# Substitutions in a nanobody designed against a yippee-like protein

The target was Protein yippee-like, from Fabaceae.

Target sequence: MAELMASRAYCCFKCQNLVAFHDDIVSKDFQASNGRAFLFSHAMNIILGPKEDRQLITGLHTVADVYCSDCGEELGWKYIKAYEETQKYKEGKCVLEKFKIIKGNG

Starting nanobody, numbered sequentially along its chain: DVQLVESGGGLVQAGGSLRLSCAASGFTFDDSVDYWGRQAPGKGREWVSFIIESLGFTAYASSVKGRFTISRDNAKNTLYLQMNNLKPEDTALYYCAKQVELAPGEYYESWGQGTQVTVSS

Structure prediction before any mutation:
């Protein structure tokens, strides 16, 4: 089980701390300022920054930036609240920037 | 209620240093996110740095990383921001804030009134 989970894992690119599983990807169609990002239903070993309201292209959201719990590297953000009905599927989910994560499995 | 009072602002030449303090009083929570934010004239608020003391975790905005240091003295219930190598673009009203999660997705937040930092070129 541990070996199978490692082959399906995403890790912090800088320190290789486990932060998400492939099976928790909800969408691969997200964009960050630096490139593609994945929406995950769950992320682990992360620390949330302060909650902030941000006016995004898709509407007003409350978000918190996401940091690796081991090395402090900023990895993406978590949606705390979406104010547009069409965007509420994001609530509770984390966006991790693709260049900030690597597949686990040496 | 939590009251937050900032101090330590002032006028300083570029390259100089200031140390801001934020004294907290009233009821406090051990598991809070304590942070400094700032607002320049005519601009929106931006966070500067935060600390989660219970986790030993600190983070900084990229514009201040390496120059500013956040710390907390739990005995004095005081949050600090050491600001070194100040630049004119650091000119802003600096405020401290405390966020506490009361229930999943429900947050309490308190703000100080702020202390002005002005950096002359």
């Amino acid at each position: 089980m541990a070996e199978l989970m490692a082959s399906r894992a995403y890790c912090c690119f800088k320190c290789q701390n486990l932060v998400a599983f492939h099976d928790d990807i909800v969408s691969k169609d997200f964009q960050a300022s630096n490139g593609r990002a994945f929406l995950f239903s769950h992320a682990m070993n992360i620390i949330l920054g302060p909650k902030e309201d941000r006016q995004l292209i898709t509407g007003l959201h409350t978000v918190a930036d996401v940091y690796c719990s081991d090395c402090g590297e900023e990895l993406g953000w978590k949606y705390i609240k979406a104010y547009e009905e069409t965007q509420k599927y994001k609530e509770g989910k984390c966006v991790l920037e693709k260049f900030k994560i690597i597949k686990g499995n040496g | 209620d939590v009251q937050l009072v900032e101090s330590g602002g002032g006028l300083v030449q570029a390259g100089g240093s200031l140390r801001l303090s934020c004294a907290a009083s009233g009821f406090t929570f051990d598991d809070s996110v304590d942070y400094w934010g700032r607002q320049a004239p005519g601009k929106g608020r931006e966070w500067v740095s935060f600390i989660i003391e219970s986790l030993g975790f600190t983070a900084y905005a990229s514009s201040v990383k390496g120059r500013f240091t956040i710390s907390r003295d739990n005995a004095k219930n005081t949050l600090y921001l050491q600001m070194n190598n100040l630049k004119p673009e650091d000119t802003a009203l600096y405020y401290c804030a405390k966020q506490v999660e009361l229930a999943p997705g429900e947050y309490y937040e308190s703000w100080g009134q702020g202390t002005q930092v002005t950096v002359s070129s």

All structures and binding effects described here were predicted by computation, and none was measured.

## 1. Phe50 to Gln, Phe57 to Met and Tyr107 to Arg

The first mutant replaced three aromatic residues of the binder. In CDR2, Phe50 lay against target Gly49, Pro50 and Tyr67, and Phe57 against target Ile47, Tyr67 and Gly72. In CDR3, Tyr107 touched target Lys51.

For binding to the target, the combination was predicted to be detrimental, and the starting design remained the incumbent, the best design so far. The mutant could not be placed confidently on the target. Flexible chains may have packed less well than the flat rings, but no single substitution could be blamed.

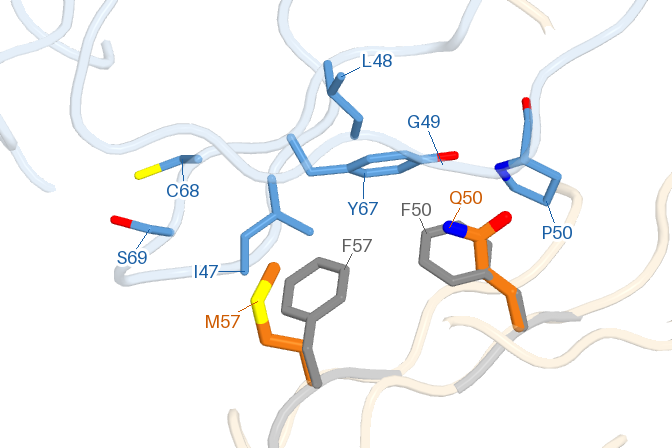
Phe50 to Gln and Phe57 to Met, overlaid on the earlier design's pose, with old side chains in gray, new ones in orange and target residues, including Ile47, Pro50 and Tyr67, in blue. Here and below, any dashes link polar atoms that lie close in one sampled model; the description keeps to bonds found in a majority of the models.

## 2. Glu109 to Asp

Binder Glu109, in CDR3, had no steady contact with the target. The Asp mutant's predicted affinity was about the same as that of the incumbent, which was kept. Asp109 found no steady partner either, so shortening this acidic side chain apparently mattered little in this setting.

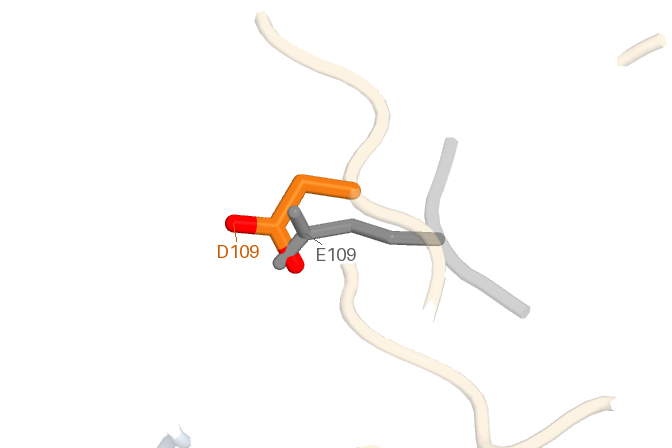
Glu109 to Asp, with no target residue near enough to be drawn.

## 3. Phe57 to His

Binder Phe57, whose ring met target Ile47, Tyr67 and Gly72, became histidine. The computed effect on binding was detrimental, and the incumbent stayed. No reliable bound arrangement emerged. Histidine is aromatic but smaller and more polar than phenylalanine, which suggested that this patch needed hydrophobic surface as well as a flat shape.

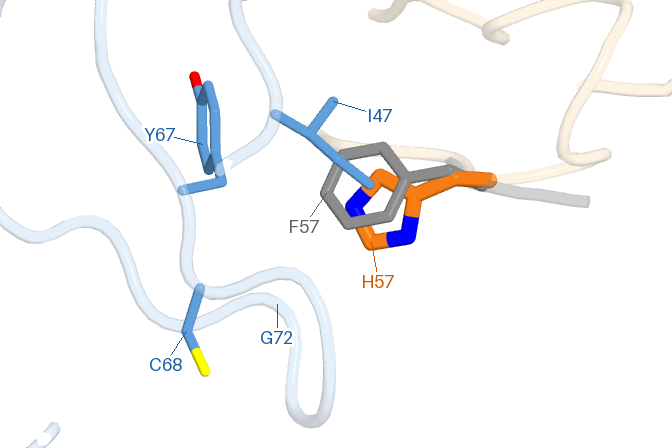
Phe57 to His, overlaid on the earlier design's pose, beside target Ile47, Tyr67 and Gly72.

## 4. Tyr35 to Met, Phe50 to Met and Ile52 to Val

Binder Tyr35, in CDR1, rested on target Pro50. In CDR2, Phe50 covered target Gly49, Pro50 and Tyr67, while Ile52 only grazed target Ile47 and Leu48.

With these substitutions, the modelled complex seemed more loosely bound, and none was kept. The new contacts were uncertain. Removing two rings from around target Pro50 was a plausible cause, since proline stacks well on aromatic faces, although the valine may also have contributed.

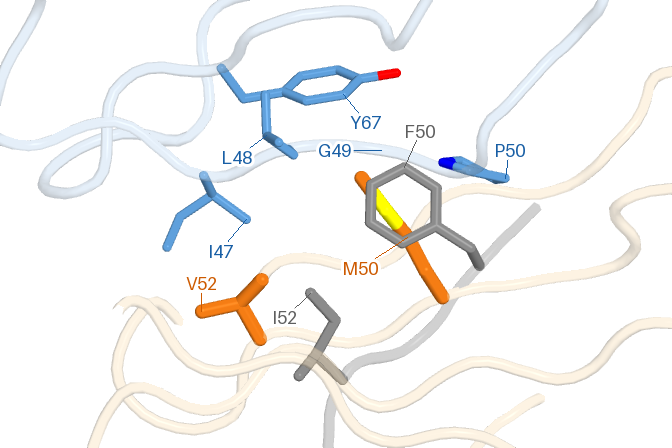
Phe50 to Met and Ile52 to Val near target Ile47, Leu48, Pro50 and Tyr67.

## 5. Leu55 to Arg

Binder Leu55, in CDR2, leaned on target Ile47. With Leu55 to Arg, the predicted association improved, and this mutant became the incumbent.

Arg55 still lay against target Ile47 and gained no steady salt bridge or hydrogen bond, so the contacts did not explain the improvement. Possibly its hydrocarbon stem preserved the packing while its charged tip suited the surrounding water.

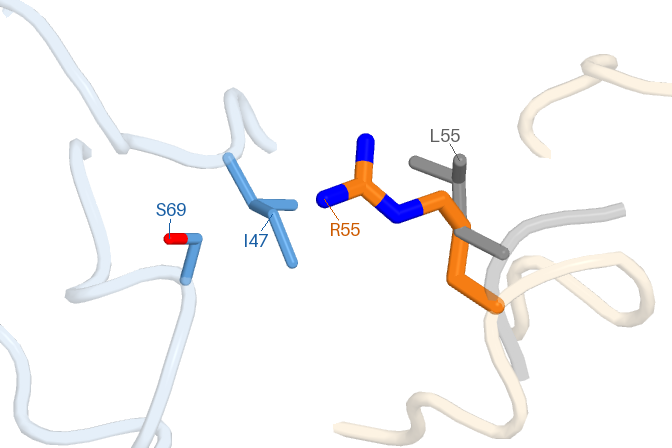
Leu55 to Arg beside target Ile47 and Ser69.

## 6. Tyr35 to Arg, Arg55 to Phe and Phe57 to Leu

In the incumbent, Tyr35 touched target Pro50, Arg55 touched target Ile47, and Phe57 spanned target Ile47, Tyr67 and Gly72. The triple mutant was expected to bind far less avidly than the incumbent and was set aside.

Its position on the target was unresolved. Losing the rings at binder positions 35 and 57 may have compounded the loss of the newly acquired arginine.

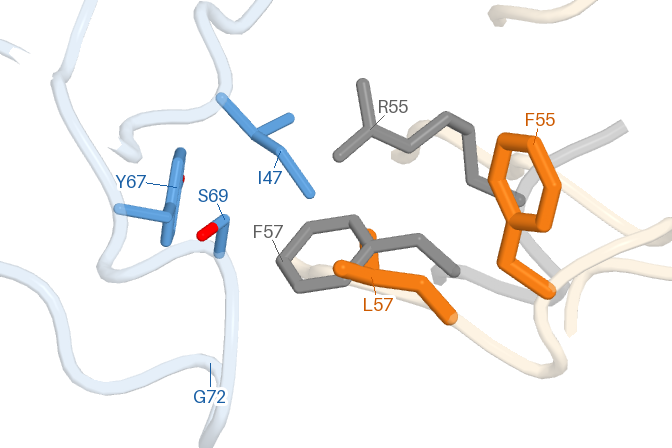
Arg55 to Phe and Phe57 to Leu, overlaid on the earlier design's pose, near target Ile47, Tyr67 and Gly72.

## 7. Glu109 to Asp

This substitution was repeated, now in the binder carrying Arg55, where Glu109 still lacked a steady target partner. For binding, it was predicted to be detrimental, so Glu109 stayed. Asp109 made no lasting contact either, leaving unexplained why a previously neutral change now carried a cost.

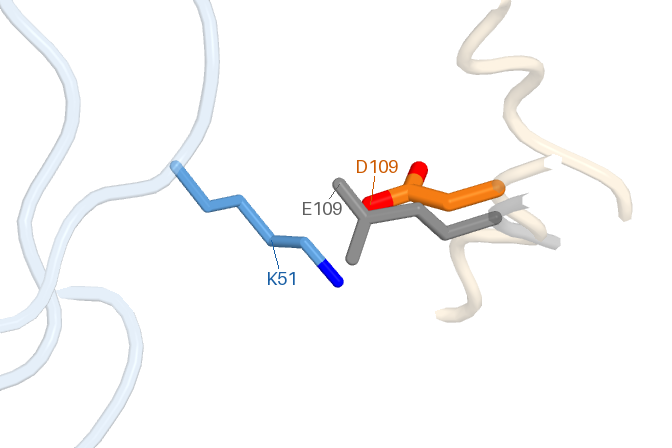
Glu109 to Asp, shown with target Lys51.

## 8. Tyr35 to Asp

Binder Tyr35, which sat against target Pro50, was changed alone. The mutant's computed affinity was far lower than the incumbent's, and the tyrosine was retained.

The model gave no dependable picture of the complex. Aspartate probably removed the broad surface that met the proline, while introducing a charge that is costly to shield from water.

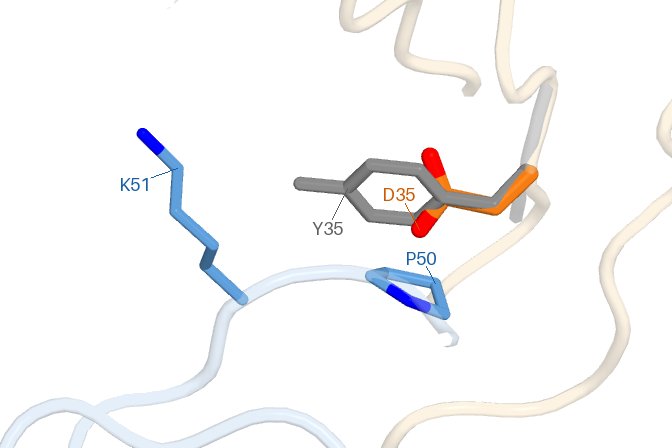
Tyr35 to Asp beside target Pro50 and Lys51.

## 9. Phe50 to Leu, Arg55 to Phe and Tyr107 to Phe

Binder Phe50 contacted target Gly49, Pro50 and Tyr67, while Arg55 met target Ile47 and Tyr107 met target Lys51. The predicted effect of replacing all three was strongly detrimental, and the incumbent stood.

No contacts could be assigned with confidence. Branched leucine may have been a poor stand-in for the flat ring at position 50, but its effect could not be separated from the other two.

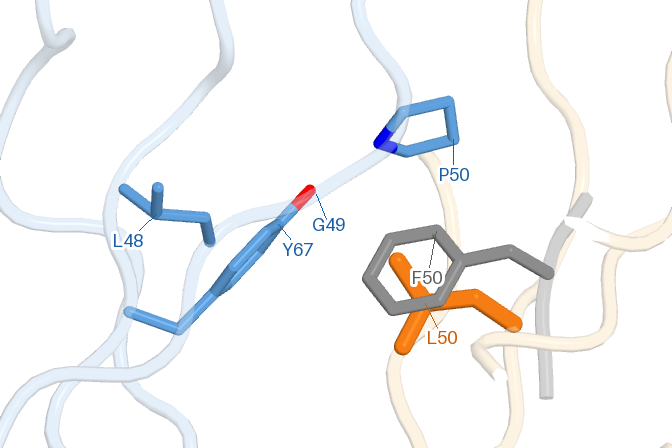
Phe50 to Leu among target Leu48, Gly49, Pro50 and Tyr67.

## 10. Val33 to Thr

Binder Val33, in CDR1, touched target Pro50. With threonine, similar in shape but bearing a hydroxyl, the modelled complex seemed about as tightly bound, and the incumbent was unchanged.

Thr33 made no steady target contact, and binder Gln99 also lost its packing against target Pro50. Those particular contacts therefore appeared dispensable in this design.

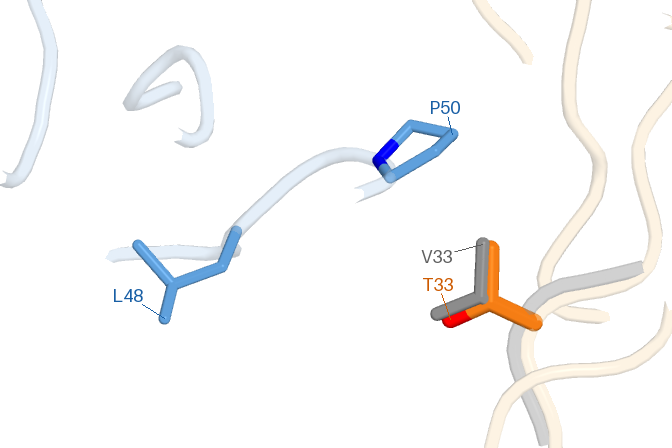
Val33 to Thr near target Leu48 and Pro50.

## 11. Gln99 to Leu

Binder Gln99, in CDR3, lay against target Pro50 and Lys51 and hydrogen-bonded to the backbone of that lysine. The binder with Gln99 to Leu was expected to bind far less avidly than the incumbent and was dropped.

It had no well-defined placement. Leucine has similar bulk but no side-chain amide, so the likely loss was the hydrogen bond to the target's backbone.

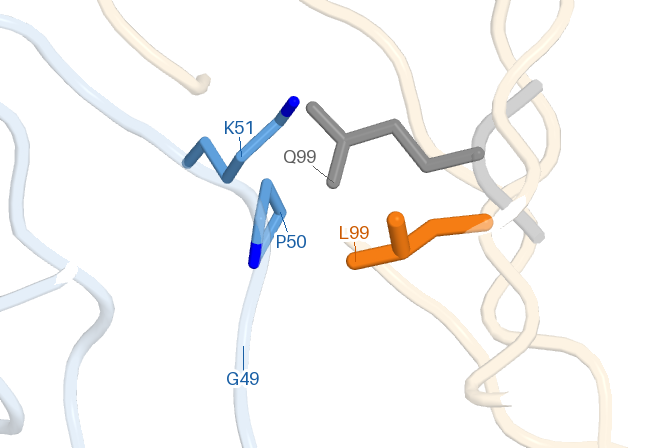
Gln99 to Leu beside target Gly49, Pro50 and Lys51.

## 12. Arg55 to Gly, Gly56 to Asn and Gln99 to Glu

Binder Arg55 rested on target Ile47, its CDR2 neighbour Gly56 had no steady partner, and Gln99 engaged target Pro50 and Lys51. For binding, the three substitutions together were computed to be highly detrimental, and none was carried forward.

The bound geometry was uncertain. Glutamate, when charged, cannot donate a side-chain hydrogen bond as glutamine can, and glycine offered target Ile47 no side chain. Either change, or a reshaped CDR2, could have been responsible.

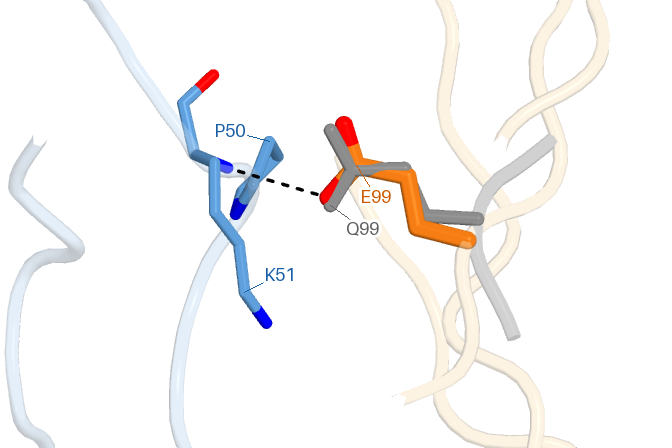
Gln99 to Glu beside target Pro50 and Lys51.

## 13. Phe50 to Met

Binder Phe50, which bridged target Gly49, Pro50 and Tyr67, was now replaced by itself. The mutant's predicted affinity fell far below the incumbent's, so Phe50 stayed.

No convincing complex emerged. Because methionine is also large and nonpolar, the result suggested that hydrophobicity was insufficient here and that the rigid ring mattered.

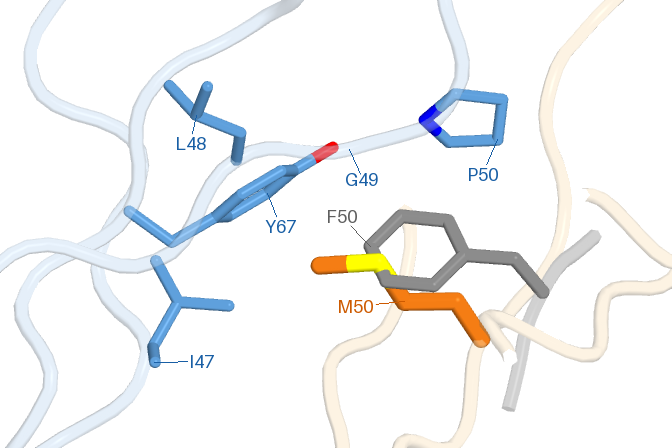
Phe50 to Met with target residues including Gly49, Pro50 and Tyr67.

## 14. Val33 to Thr, Tyr107 to Phe and Glu109 to Asp

Binder Val33 touched target Pro50, Tyr107 touched target Lys51, and Glu109 had no steady partner. With all three substitutions, the predicted association improved greatly, and this mutant, still carrying Arg55, became the incumbent.

Thr33 only brushed target Leu48 and Pro50. Phe107 packed against target Ile80 as well as Lys51, and Asp109 formed a salt bridge with that lysine. Binder Gln99 gained a hydrogen bond to the backbone of target Gly49.

Removing the tyrosine hydroxyl may have let the ring settle against the nonpolar isoleucine and brought the aspartate within reach of the lysine. However, Phe107 was never tested alone, and on the same incumbent Thr33 alone had been neutral and Asp109 alone detrimental. The credit belonged to the combination.

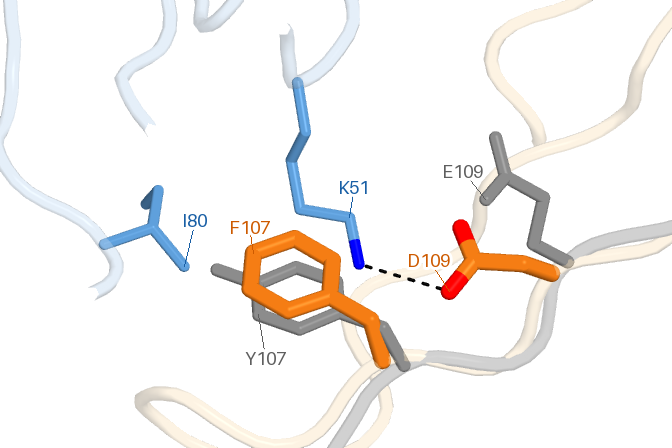
Tyr107 to Phe and Glu109 to Asp with target Lys51 and Ile80.

## 15. Phe50 to Met, Ala59 to Ser and Glu101 to Val

Binder Phe50 lay on target Gly49, Pro50 and Tyr67, and Ala59, also in CDR2, met the same tyrosine. Glu101, in CDR3, skimmed target Leu48 and Lys78. The computed effect of these substitutions was strongly detrimental, and the incumbent was kept.

The mutant could not be positioned reliably. Met50 alone had already been very costly and could have accounted for this result, so little was learned about the other two.

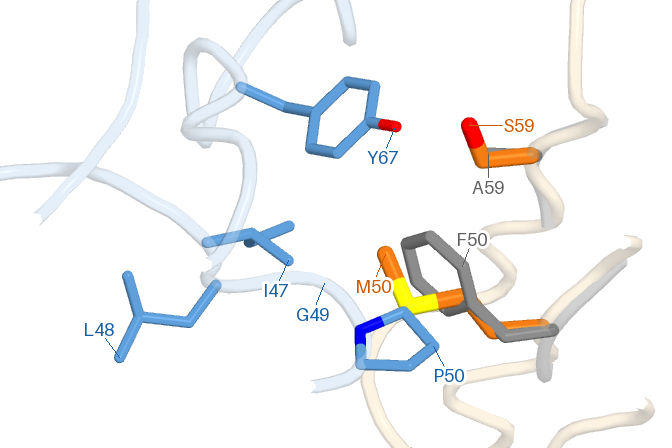
Phe50 to Met and Ala59 to Ser, overlaid on the earlier design's pose, near target Gly49, Pro50 and Tyr67.

## 16. Tyr35 to Trp, Phe50 to Leu and Gln99 to Trp

All three original binder residues touched target Pro50. Phe50 also met target Gly49 and Tyr67, and Gln99 hydrogen-bonded to the backbone of target Gly49 and Lys51. With these substitutions, the modelled complex seemed far more loosely bound, and the incumbent remained.

The new contacts could not be established. Two bulky tryptophans may have crowded the proline, on top of the loss of the phenyl ring and the amide.

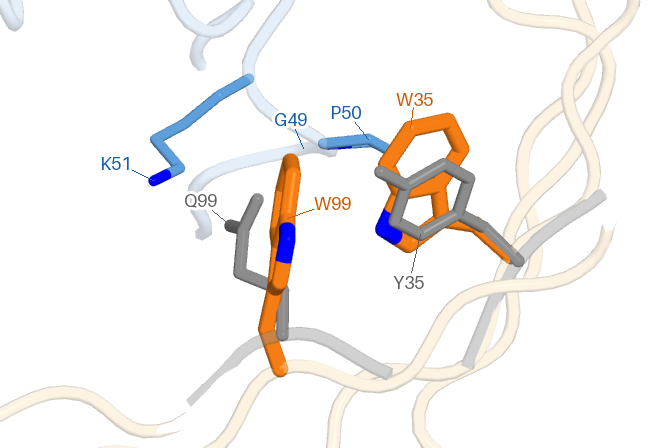
Gln99 to Trp and Tyr35 to Trp, overlaid on the earlier design's pose, beside target Gly49, Pro50 and Lys51.

## The best design and what the predictions favored

Mutant 14 was the best overall and was predicted to bind far better than the starting design, with a confidently modelled interface. It carried Val33 to Thr, Leu55 to Arg, Tyr107 to Phe and Glu109 to Asp.

Final sequence: DVQLVESGGGLVQAGGSLRLSCAASGFTFDDSTDYWGRQAPGKGREWVSFIIESRGFTAYASSVKGRFTISRDNAKNTLYLQMNNLKPEDTALYYCAKQVELAPGEFYDSWGQGTQVTVSS

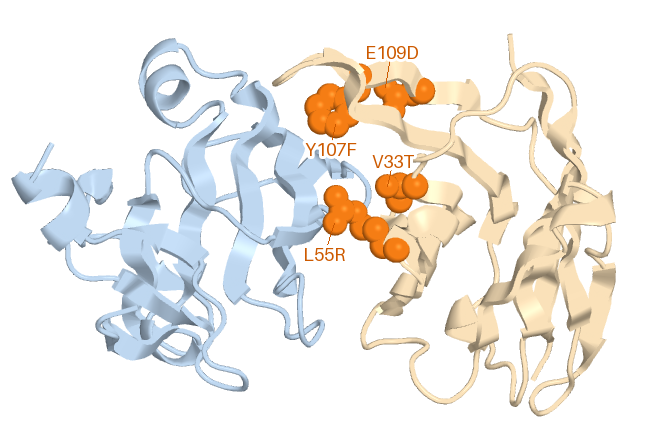
The final complex, with the target in pale blue, the binder in pale orange and side chains that differ from the start as orange spheres.

The predictions favored a binder that surrounded the target's Gly49 to Lys51 loop with aromatic rings and hydrogen-bonded to its backbone. Binder Tyr35 and Phe50 supplied the rings and Gln99 the amide, while framework Trp47, never varied, contacted target Pro50 and Glu52.

Beside that loop, target Ile47 and Tyr67 were best served by a hydrophobic ring at binder position 57, with Ala59 also touching the tyrosine and arginine preferred to leucine at 55. Around target Lys51 and Ile80, the predictions favored a nonpolar ring at binder position 107 and a short acid at 109, a benefit seen only when they came together with Thr33.

The clearest substitutions to avoid were Tyr35 to Asp, Phe50 to Met and Gln99 to Leu, followed by Phe57 to His. Every mutant that altered any of those four binder positions was predicted to bind more weakly.